Interviewer: How does a binder grip a surface that mixes aromatic rings, charged side chains and the exposed backbone of a loop? That is the problem posed by this site on a SEC63 domain-containing protein from Strongyloidea.

The target sequence is: MLIRQAPIESQFFKRIHDNLNAEIALGTVSNIDEAVTWLTYTYYYTRAIQNPIAYGLPHTILDKDPDLRQHLTRMVTDVAVKLDQKSDD

The starting minibinder, 65 residues long, is: VPSPSSRSRRRRRIRERAAVLALQDFEESAEEYLREAGPNNPAARRQVAEQKEELLRAIVRILEA

Here is the predicted structure of the unmutated complex.
Amino acid sequence: MLIRQAPIESQFFKRIHDNLNAEIALGTVSNIDEAVTWLTYTYYYTRAIQNPIAYGLPHTILDKDPDLRQHLTRMVTDVAVKLDQKSDD
Amino acid sequence: VPSPSSRSRRRRRIRERAAVLALQDFEESAEEYLREAGPNNPAARRQVAEQKEELLRAIVRILEA
Repeated sequence: MLIRQAPIESQFFKRIHDNLNAEIALGTVSNIDEAVTWLTYTYYYTRAIQNPIAYGLPHTILDKDPDLRQHLTRMVTDVAVKLDQKSDD
Repeated sequence: VPSPSSRSRRRRRIRERAAVLALQDFEESAEEYLREAGPNNPAARRQVAEQKEELLRAIVRILEA
């Protein structure tokens, strides 16, 4: 039986949104482009590029979005909309 | 137009904070990975070590940019 150790995947939903919110609150990240760039340096991005299925992305996503920037922009926009609705953004 | 040196320091700060997060995420993910594989699983320990080295090299490259 072929039993290889799987790659270590990011625990995406526990960390990234809270940490993006913190970077916005601290002023380290102040616009969509900076937030997307910030995400491209994360462990989540590294793993999502390599194995999108593990992160709930279709296996074909890289055909139209080869660097996942459209996906990351969508994630960041969702966070920004919630912050704007709280009227402090 | 904002100062180029101010913008450069801001982009470096973004990279530095992302690097800290990436290591924290990896360490927590690796702890869970080892817990699931069992503490006596040498292949899992090797996988953790190898992926940590890959991550550290990527971080050095990002911070040197």

Designer: It has to cover the nonpolar patches while giving buried polar groups a partner. The starting binder lays its first helix along the site, with support from its second. All structures and effects described here come from computational prediction, and real binding may differ.

Interviewer: Is any binding penalty predicted from p.Arg10Lys + p.Arg13Gly?

Designer: None; it's a predicted bonus, and this becomes the working design. In the first helix, Arg10 makes a salt bridge with target Glu34 and a hydrogen bond to the backbone of target Gly27, whereas Lys10 rests against target Thr28. Gly13 gives up arginine's faint contact with that threonine. These changes are mostly losses and don't explain the gain.

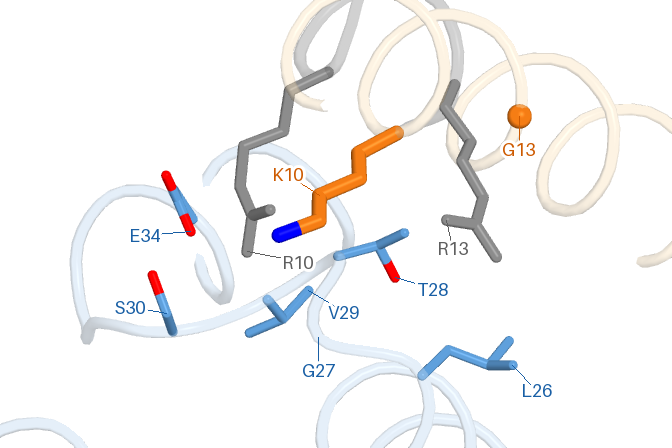
The site of p.Arg10Lys + p.Arg13Gly, with old side chains gray, new ones orange, and target residues including Gly27, Thr28 and Glu34 blue. The close-ups each come from a single predicted structure, whose polar contacts are dashed; the text goes by what most predictions agree on, which may be fewer bonds.

Interviewer: Is the p.Asp25Val candidate expected to outperform the working design at binding?

Designer: No, it underperforms badly in the prediction, with no reliable placement on the target. Asp25, in the first helix, hydrogen-bonds to target Ser10 and the backbone of target Gln11 and Phe12. Valine's side chain cannot make those bonds, which probably removes an anchor.

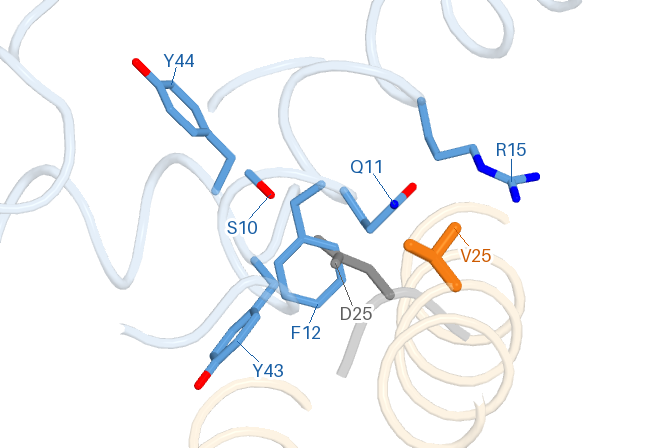
The p.Asp25Val mutation beside target Ser10, Gln11 and Phe12.

Interviewer: Is p.Arg15Gly + p.Val48Thr modelled as a stronger binder?

Designer: No, as a far weaker one, with no trustworthy bound structure. The binder's Arg15 lies against target Tyr41, and Val48, in its second helix, meets target Ile8. Glycine removes a side chain and tends to loosen helices, while threonine brings a hydroxyl to a nonpolar contact. Either could be responsible.

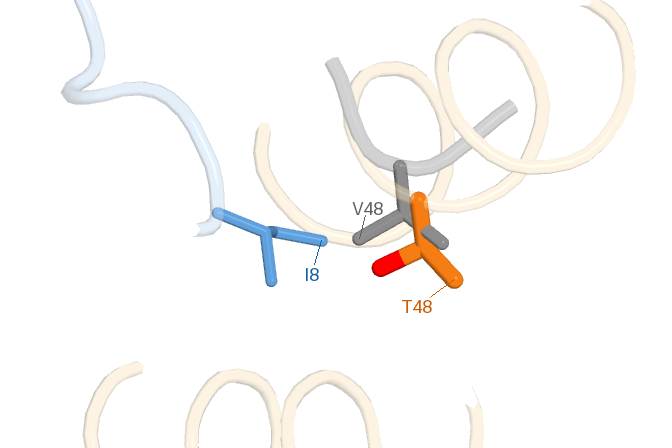
The p.Val48Thr mutation next to target Ile8.

Interviewer: Does p.Ala18Asn + p.Asp25Asn + p.Ala30Leu + p.Glu32Asp carry a computed binding penalty?

Designer: Yes, a large one, and the binder's position becomes uncertain. Beforehand, Ala18 sits against target Tyr41, Asp25 bonds to the loop around target Ser10, and Ala30 and Glu32 graze target Ile8 and Gln11, respectively. Crowding or the lost charge at 25 could hurt, but these first-helix mutations can't be separated here.

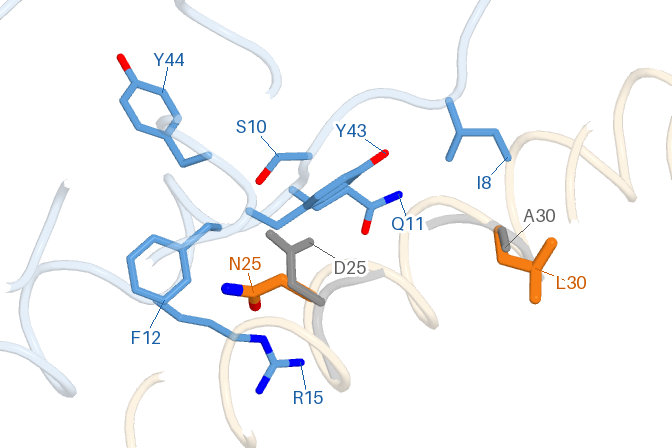
The p.Asp25Asn and p.Ala30Leu mutations, laid onto the earlier design's pose, near target Ile8, Ser10 and Phe12.

Interviewer: Does p.Ala58Arg outperform the working design in predicted binding?

Designer: Yes, it does, and it is carried forward. Ala58, in the second helix, has no consistent partner, while arginine reaches the backbone of target Thr40 and hydrogen-bonds to it. That may help, although the binder's Asp25 loses its bond to target Phe12 and its Gln47 leaves target Ile8.

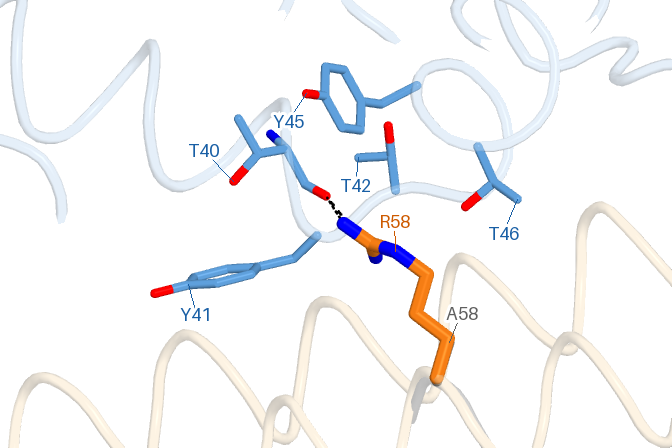
The p.Ala58Arg mutation with target Thr40, Tyr41 and Thr46.

Interviewer: Is p.Ile14Val + p.Arg17Tyr + p.Ala22Met + p.Tyr33Phe predicted to bind more strongly?

Designer: No, much more weakly, and no convincing complex emerges. In the working design's first helix, Ile14 touches target Thr28 and Trp38, Arg17 pairs with target Glu23, Ala22 fits against target Thr42 and Tyr43, and Tyr33 hydrogen-bonds to target Gln5 and Ala6. The mutations remove a charge and a hydroxyl while reshaping the packing, so no single cause stands out.

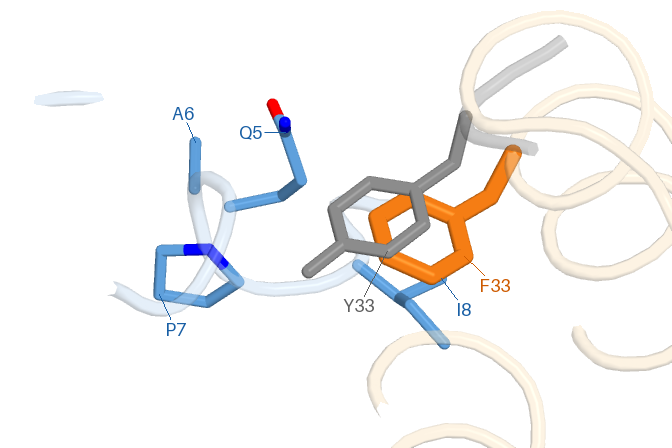
The p.Tyr33Phe mutation beside target Gln5, Ala6 and Ile8.

Interviewer: Any expected binding penalty from p.Arg15Lys?

Designer: None; predicted binding improves, and Lys15 stays. Both residues lie against target Tyr41. Elsewhere, the binder's Ile14 now reaches that ring too, and its Arg58 meets target Thr46. Perhaps the slimmer lysine lets its neighbors settle closer.

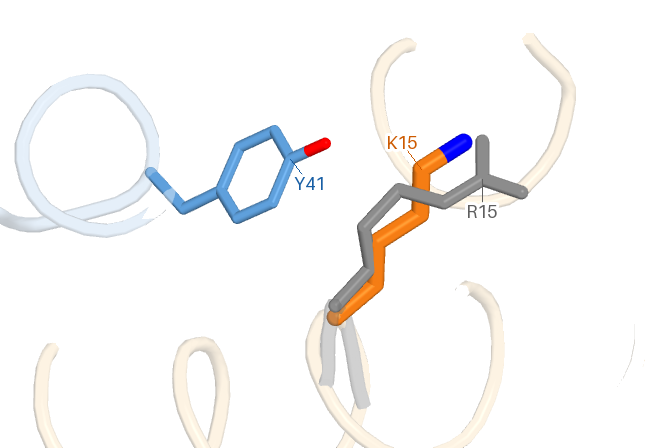
The p.Arg15Lys mutation against target Tyr41.

Interviewer: Does p.Ala18Leu beat the working design in modelled binding?

Designer: No, it falls far behind. Leucine keeps alanine's contact with target Tyr41 and adds target Trp38, but the binder's Lys10, Ile14 and Arg17 lose interactions with target Glu34, Tyr41 and Thr28, respectively. The extra bulk seems to wedge the helix away, so one new contact comes at its neighbors' expense.

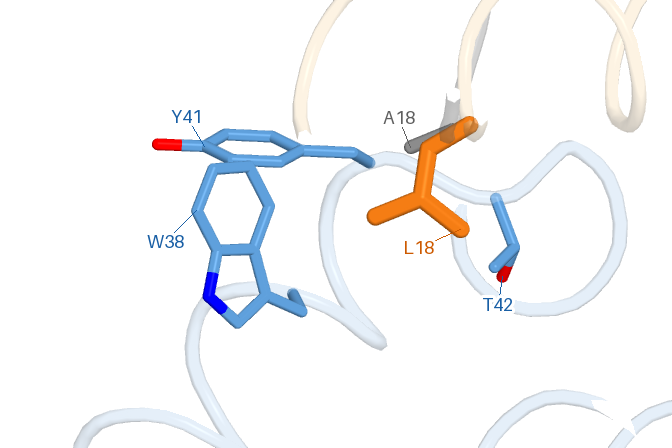
The p.Ala18Leu mutation among target Trp38, Tyr41 and Thr42.

Interviewer: Is p.Gly13Arg + p.Ile14Met + p.Ala22Asp + p.Glu50Arg computed to be a stronger binder?

Designer: Yes, stronger, and all four enter the working design. Met14 retains isoleucine's contacts with target Thr28, Trp38 and Tyr41 and extends to Glu34 and Thr37. Asp22 adds a hydrogen bond to the backbone of target Tyr43. The restored Arg13 only brushes target Thr28, and position 50, in the second helix, has no lasting contact either way. Flexible methionine and the new bond are plausible contributors, but neither is isolated.

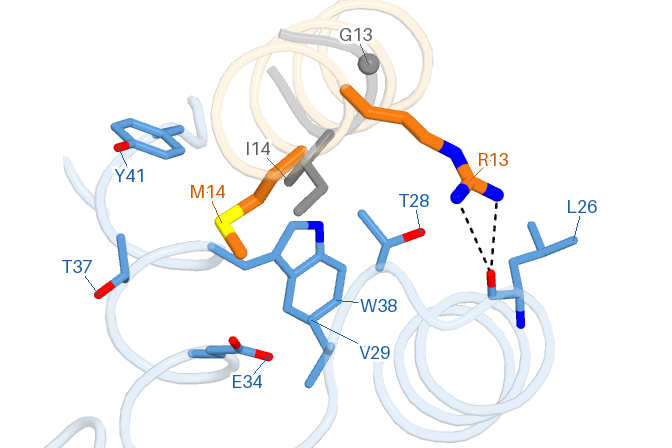
The p.Ile14Met and p.Gly13Arg mutations with target Thr28, Glu34, Trp38 and Tyr41.

Interviewer: Is there a predicted binding penalty for p.Asp25His?

Designer: Yes, there is. Histidine keeps contact with target Phe12, touches target Arg15 and hydrogen-bonds to target Asn19, but abandons aspartate's bonds to target Ser10 and the Gln11 backbone. Together with the valine result, this suggests that the loop prefers a short carboxylate.

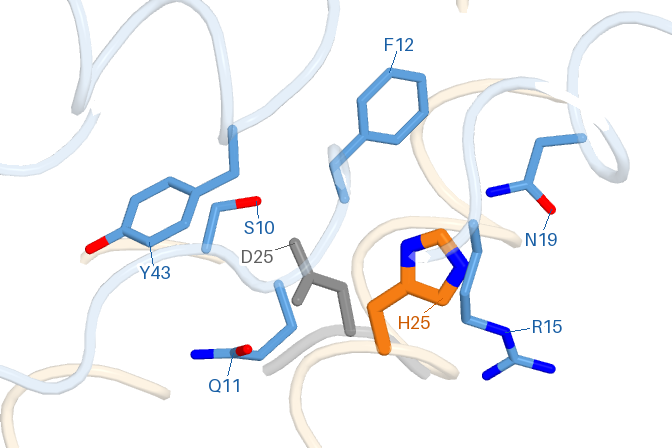
The p.Asp25His mutation near target Ser10, Phe12, Arg15 and Asn19.

Interviewer: Is p.Glu32Asp expected to outperform the working design?

Designer: No, they perform alike in the prediction, so Glu32 remains. Both acids hydrogen-bond to target Gln11, and the shorter reach appears sufficient.

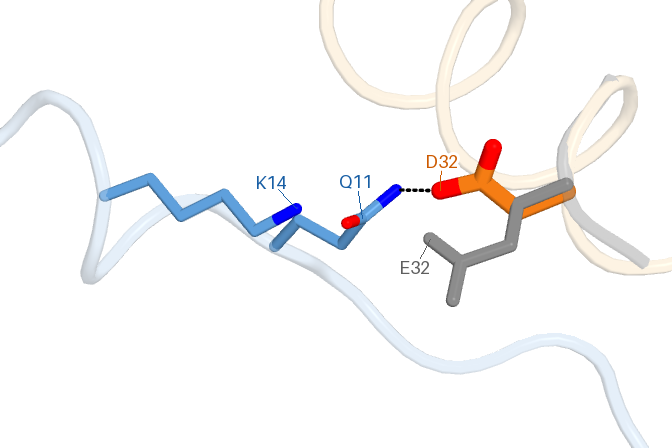
The p.Glu32Asp mutation with target Gln11 and Lys14.

Interviewer: Is p.Ala30Glu a stronger binder in the model?

Designer: No, weaker. Either residue only skims target Ile8, and the binder's Lys10 even gains contact with target Glu34, so the contacts offer no clear explanation. A charge beside nonpolar isoleucine may be unfavorable.

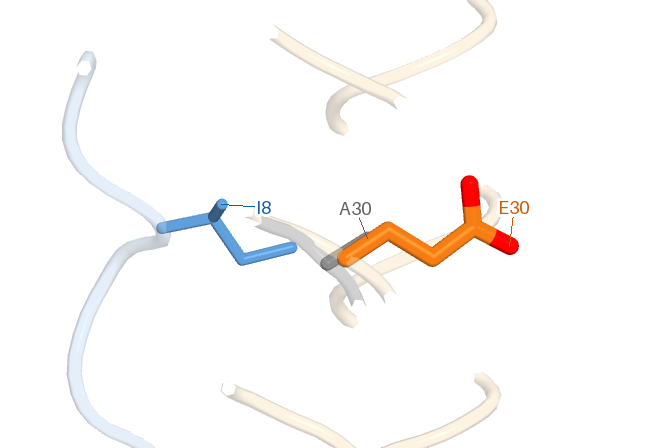
The p.Ala30Glu mutation beside target Ile8.

Interviewer: Any computed binding penalty from p.Arg13Lys + p.Asp22Glu + p.Ala44Gly + p.Gln47Met?

Designer: Yes, a penalty. Lys13 meets target Thr28 more fully, and Met47, in the second helix, adds target Ala6 and Ile8 to its contact with Gln5. However, Glu22 loses the backbone bond to target Tyr43. Gly44 grazes target Gln5 as alanine does, but may loosen its helix. Either cost might outweigh the added packing.

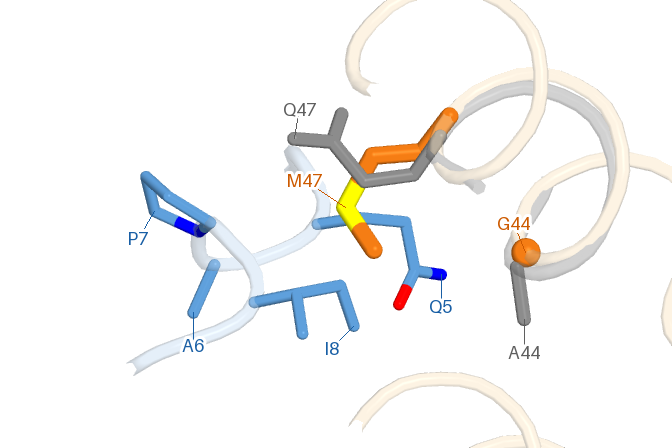
The p.Gln47Met and p.Ala44Gly mutations along target Gln5, Ala6, Pro7 and Ile8.

Interviewer: Does p.Asp22Ser outperform the working design in predicted binding?

Designer: Yes, it outperforms, and Ser22 is kept. Like aspartate, it sits against target Tyr43 and bonds to its backbone, though contact with target Thr42 goes. A small neutral hydroxyl probably supplies that bond without the cost of stripping water from a charge.

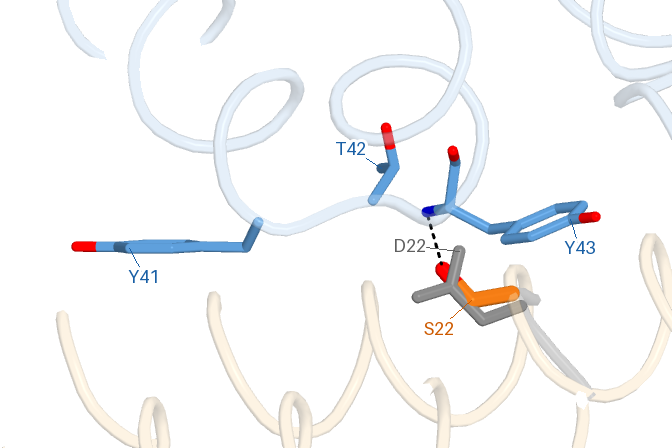
The p.Asp22Ser mutation with target Tyr41, Thr42 and Tyr43.

Interviewer: Is p.Arg58Ser predicted to be a stronger binder?

Designer: No, about equivalent, so Arg58 stays. By now arginine hydrogen-bonds to target Thr46 and the backbone of target Thr40, Tyr41 and Thr42, while serine holds no steady partner. The binder's Gln47 regains target Ile8, which may compensate. Despite arginine's earlier advantage over alanine, its bonds look dispensable in this setting.

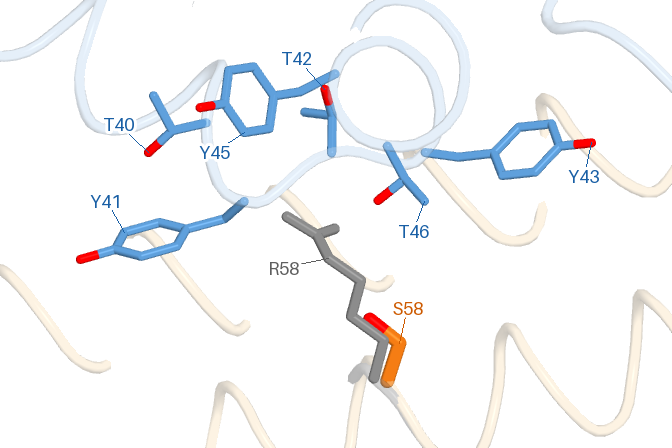
The p.Arg58Ser mutation near target Thr40, Tyr41, Thr42 and Thr46.

Interviewer: With Ser22 in the binder, does p.Glu32Asp bring a modelled binding penalty?

Designer: None, and no bonus either. The hydrogen bond to target Gln11 again survives the shortening, and the working design keeps Glu32.

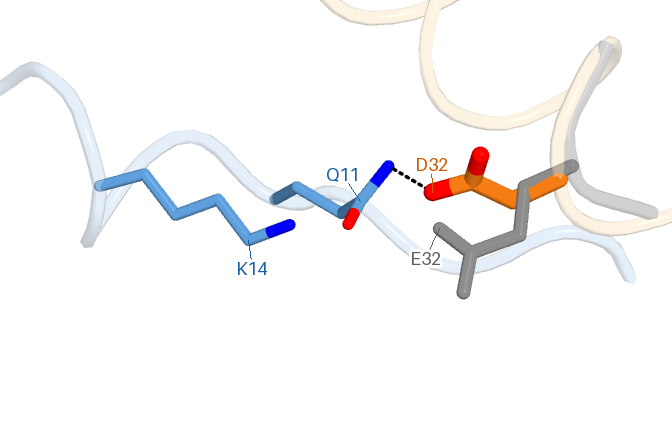
The p.Glu32Asp mutation beside target Gln11 and Lys14.

Interviewer: Does p.Glu32Gln outperform the working design in computed binding?

Designer: No, they perform alike, and it isn't adopted. Glutamine trades the bond to target Gln11 for a glancing contact, while the binder's Ser29 gains a bond to that residue's backbone. The charge at 32 seems unnecessary.

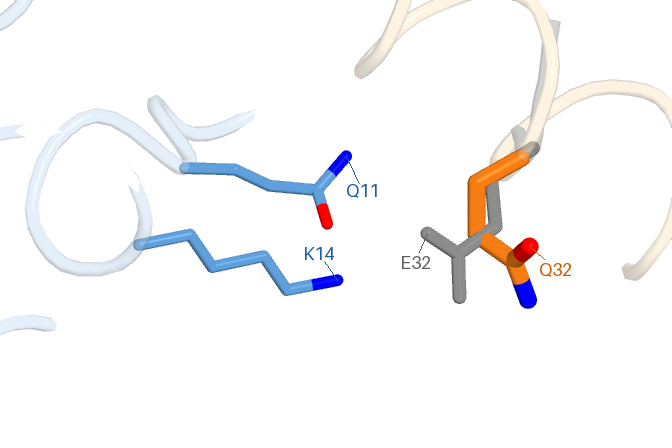
The p.Glu32Gln mutation with target Gln11 and Lys14.

Interviewer: Is p.Leu21Tyr + p.Asn41Asp expected to bind more strongly?

Designer: No, about equally, so neither is retained. In the first helix, Tyr21 preserves leucine's contacts with target Asn19 and Trp38 and adds a hydrogen bond to target Glu23. Binder position 41, in a loop, has no consistent target contact before or after. The new bond may merely replace one made with water.

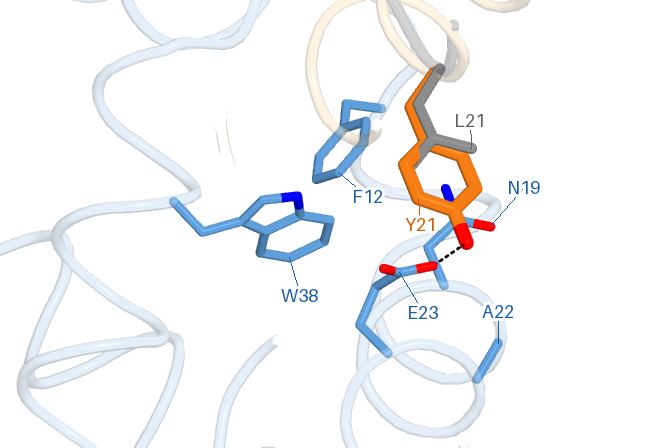
The p.Leu21Tyr mutation among target Asn19, Glu23 and Trp38.

Interviewer: Any predicted binding penalty from p.Ala18Lys + p.Glu28Ile?

Designer: Yes, a severe one, with no dependable bound arrangement. Lysine puts a long charged chain where Ala18 fits against target Tyr41, and isoleucine removes the first helix's salt bridge from Glu28 to target Arg15. Crowding at 18 would fit the leucine result, but both mutations could contribute.

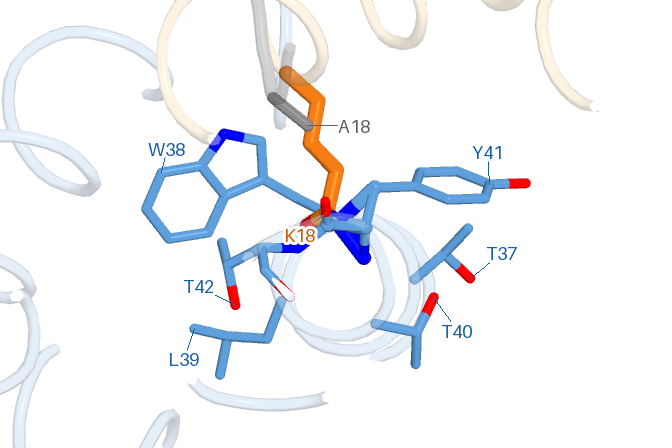
The p.Ala18Lys mutation near target Trp38, Tyr41 and Thr42.

Interviewer: Which design comes out best overall?

Designer: The working design carrying p.Arg10Lys + p.Ile14Met + p.Arg15Lys + p.Ala22Ser + p.Ala58Arg. It is predicted to bind far better than the start, and its interface is modelled with confidence.

Its sequence is: VPSPSSRSRKRRRMKERAAVLSLQDFEESAEEYLREAGPNNPAARRQVARQKEELLRRIVRILEA

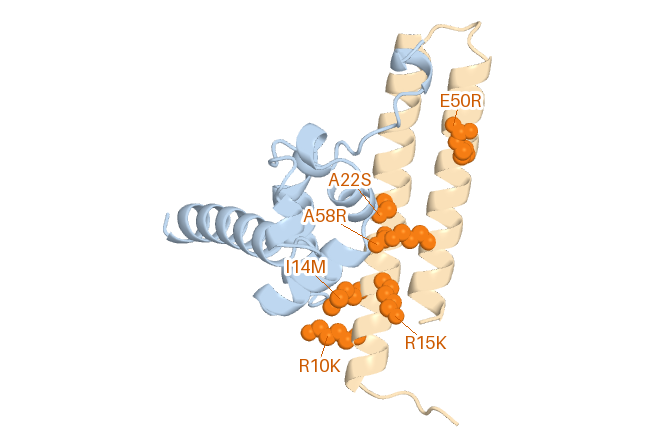
The whole final complex, with the target pale blue, the binder pale orange, and side chains that differ from the start as orange spheres.

Interviewer: What does this target want from a binder?

Designer: The predictions favor a first helix that fits closely against target Trp38, Tyr41 and Tyr43. On the binder, that means flexible chains at 14 and 15, little bulk at 18, and a small neutral hydrogen-bonding residue at 22. Lys15, Ala18 and Ser22 each have support from a single mutation, whereas Met14 has it only as part of a group.

They also favor Asp25 as the polar anchor to the loop around target Ser10. In the modelled complex, the binder's Lys10, Arg17 and Glu28 pair with target Glu34, Glu23 and Arg15, while its Phe26, Tyr33, Val48 and Gln51 surround target Ile8, though their individual importance is untested. Binder position 32 tolerates similar polar residues, 58 accepts serine, and 21 appears to accept tyrosine.

The predictions argue against bulk at binder position 18, replacing the aspartate at 25, and glutamate at 30. Long side chains at 22 are also suspect, although they appear only alongside other mutations. Extra contacts seem worthwhile only when the close fit and the polar anchor survive.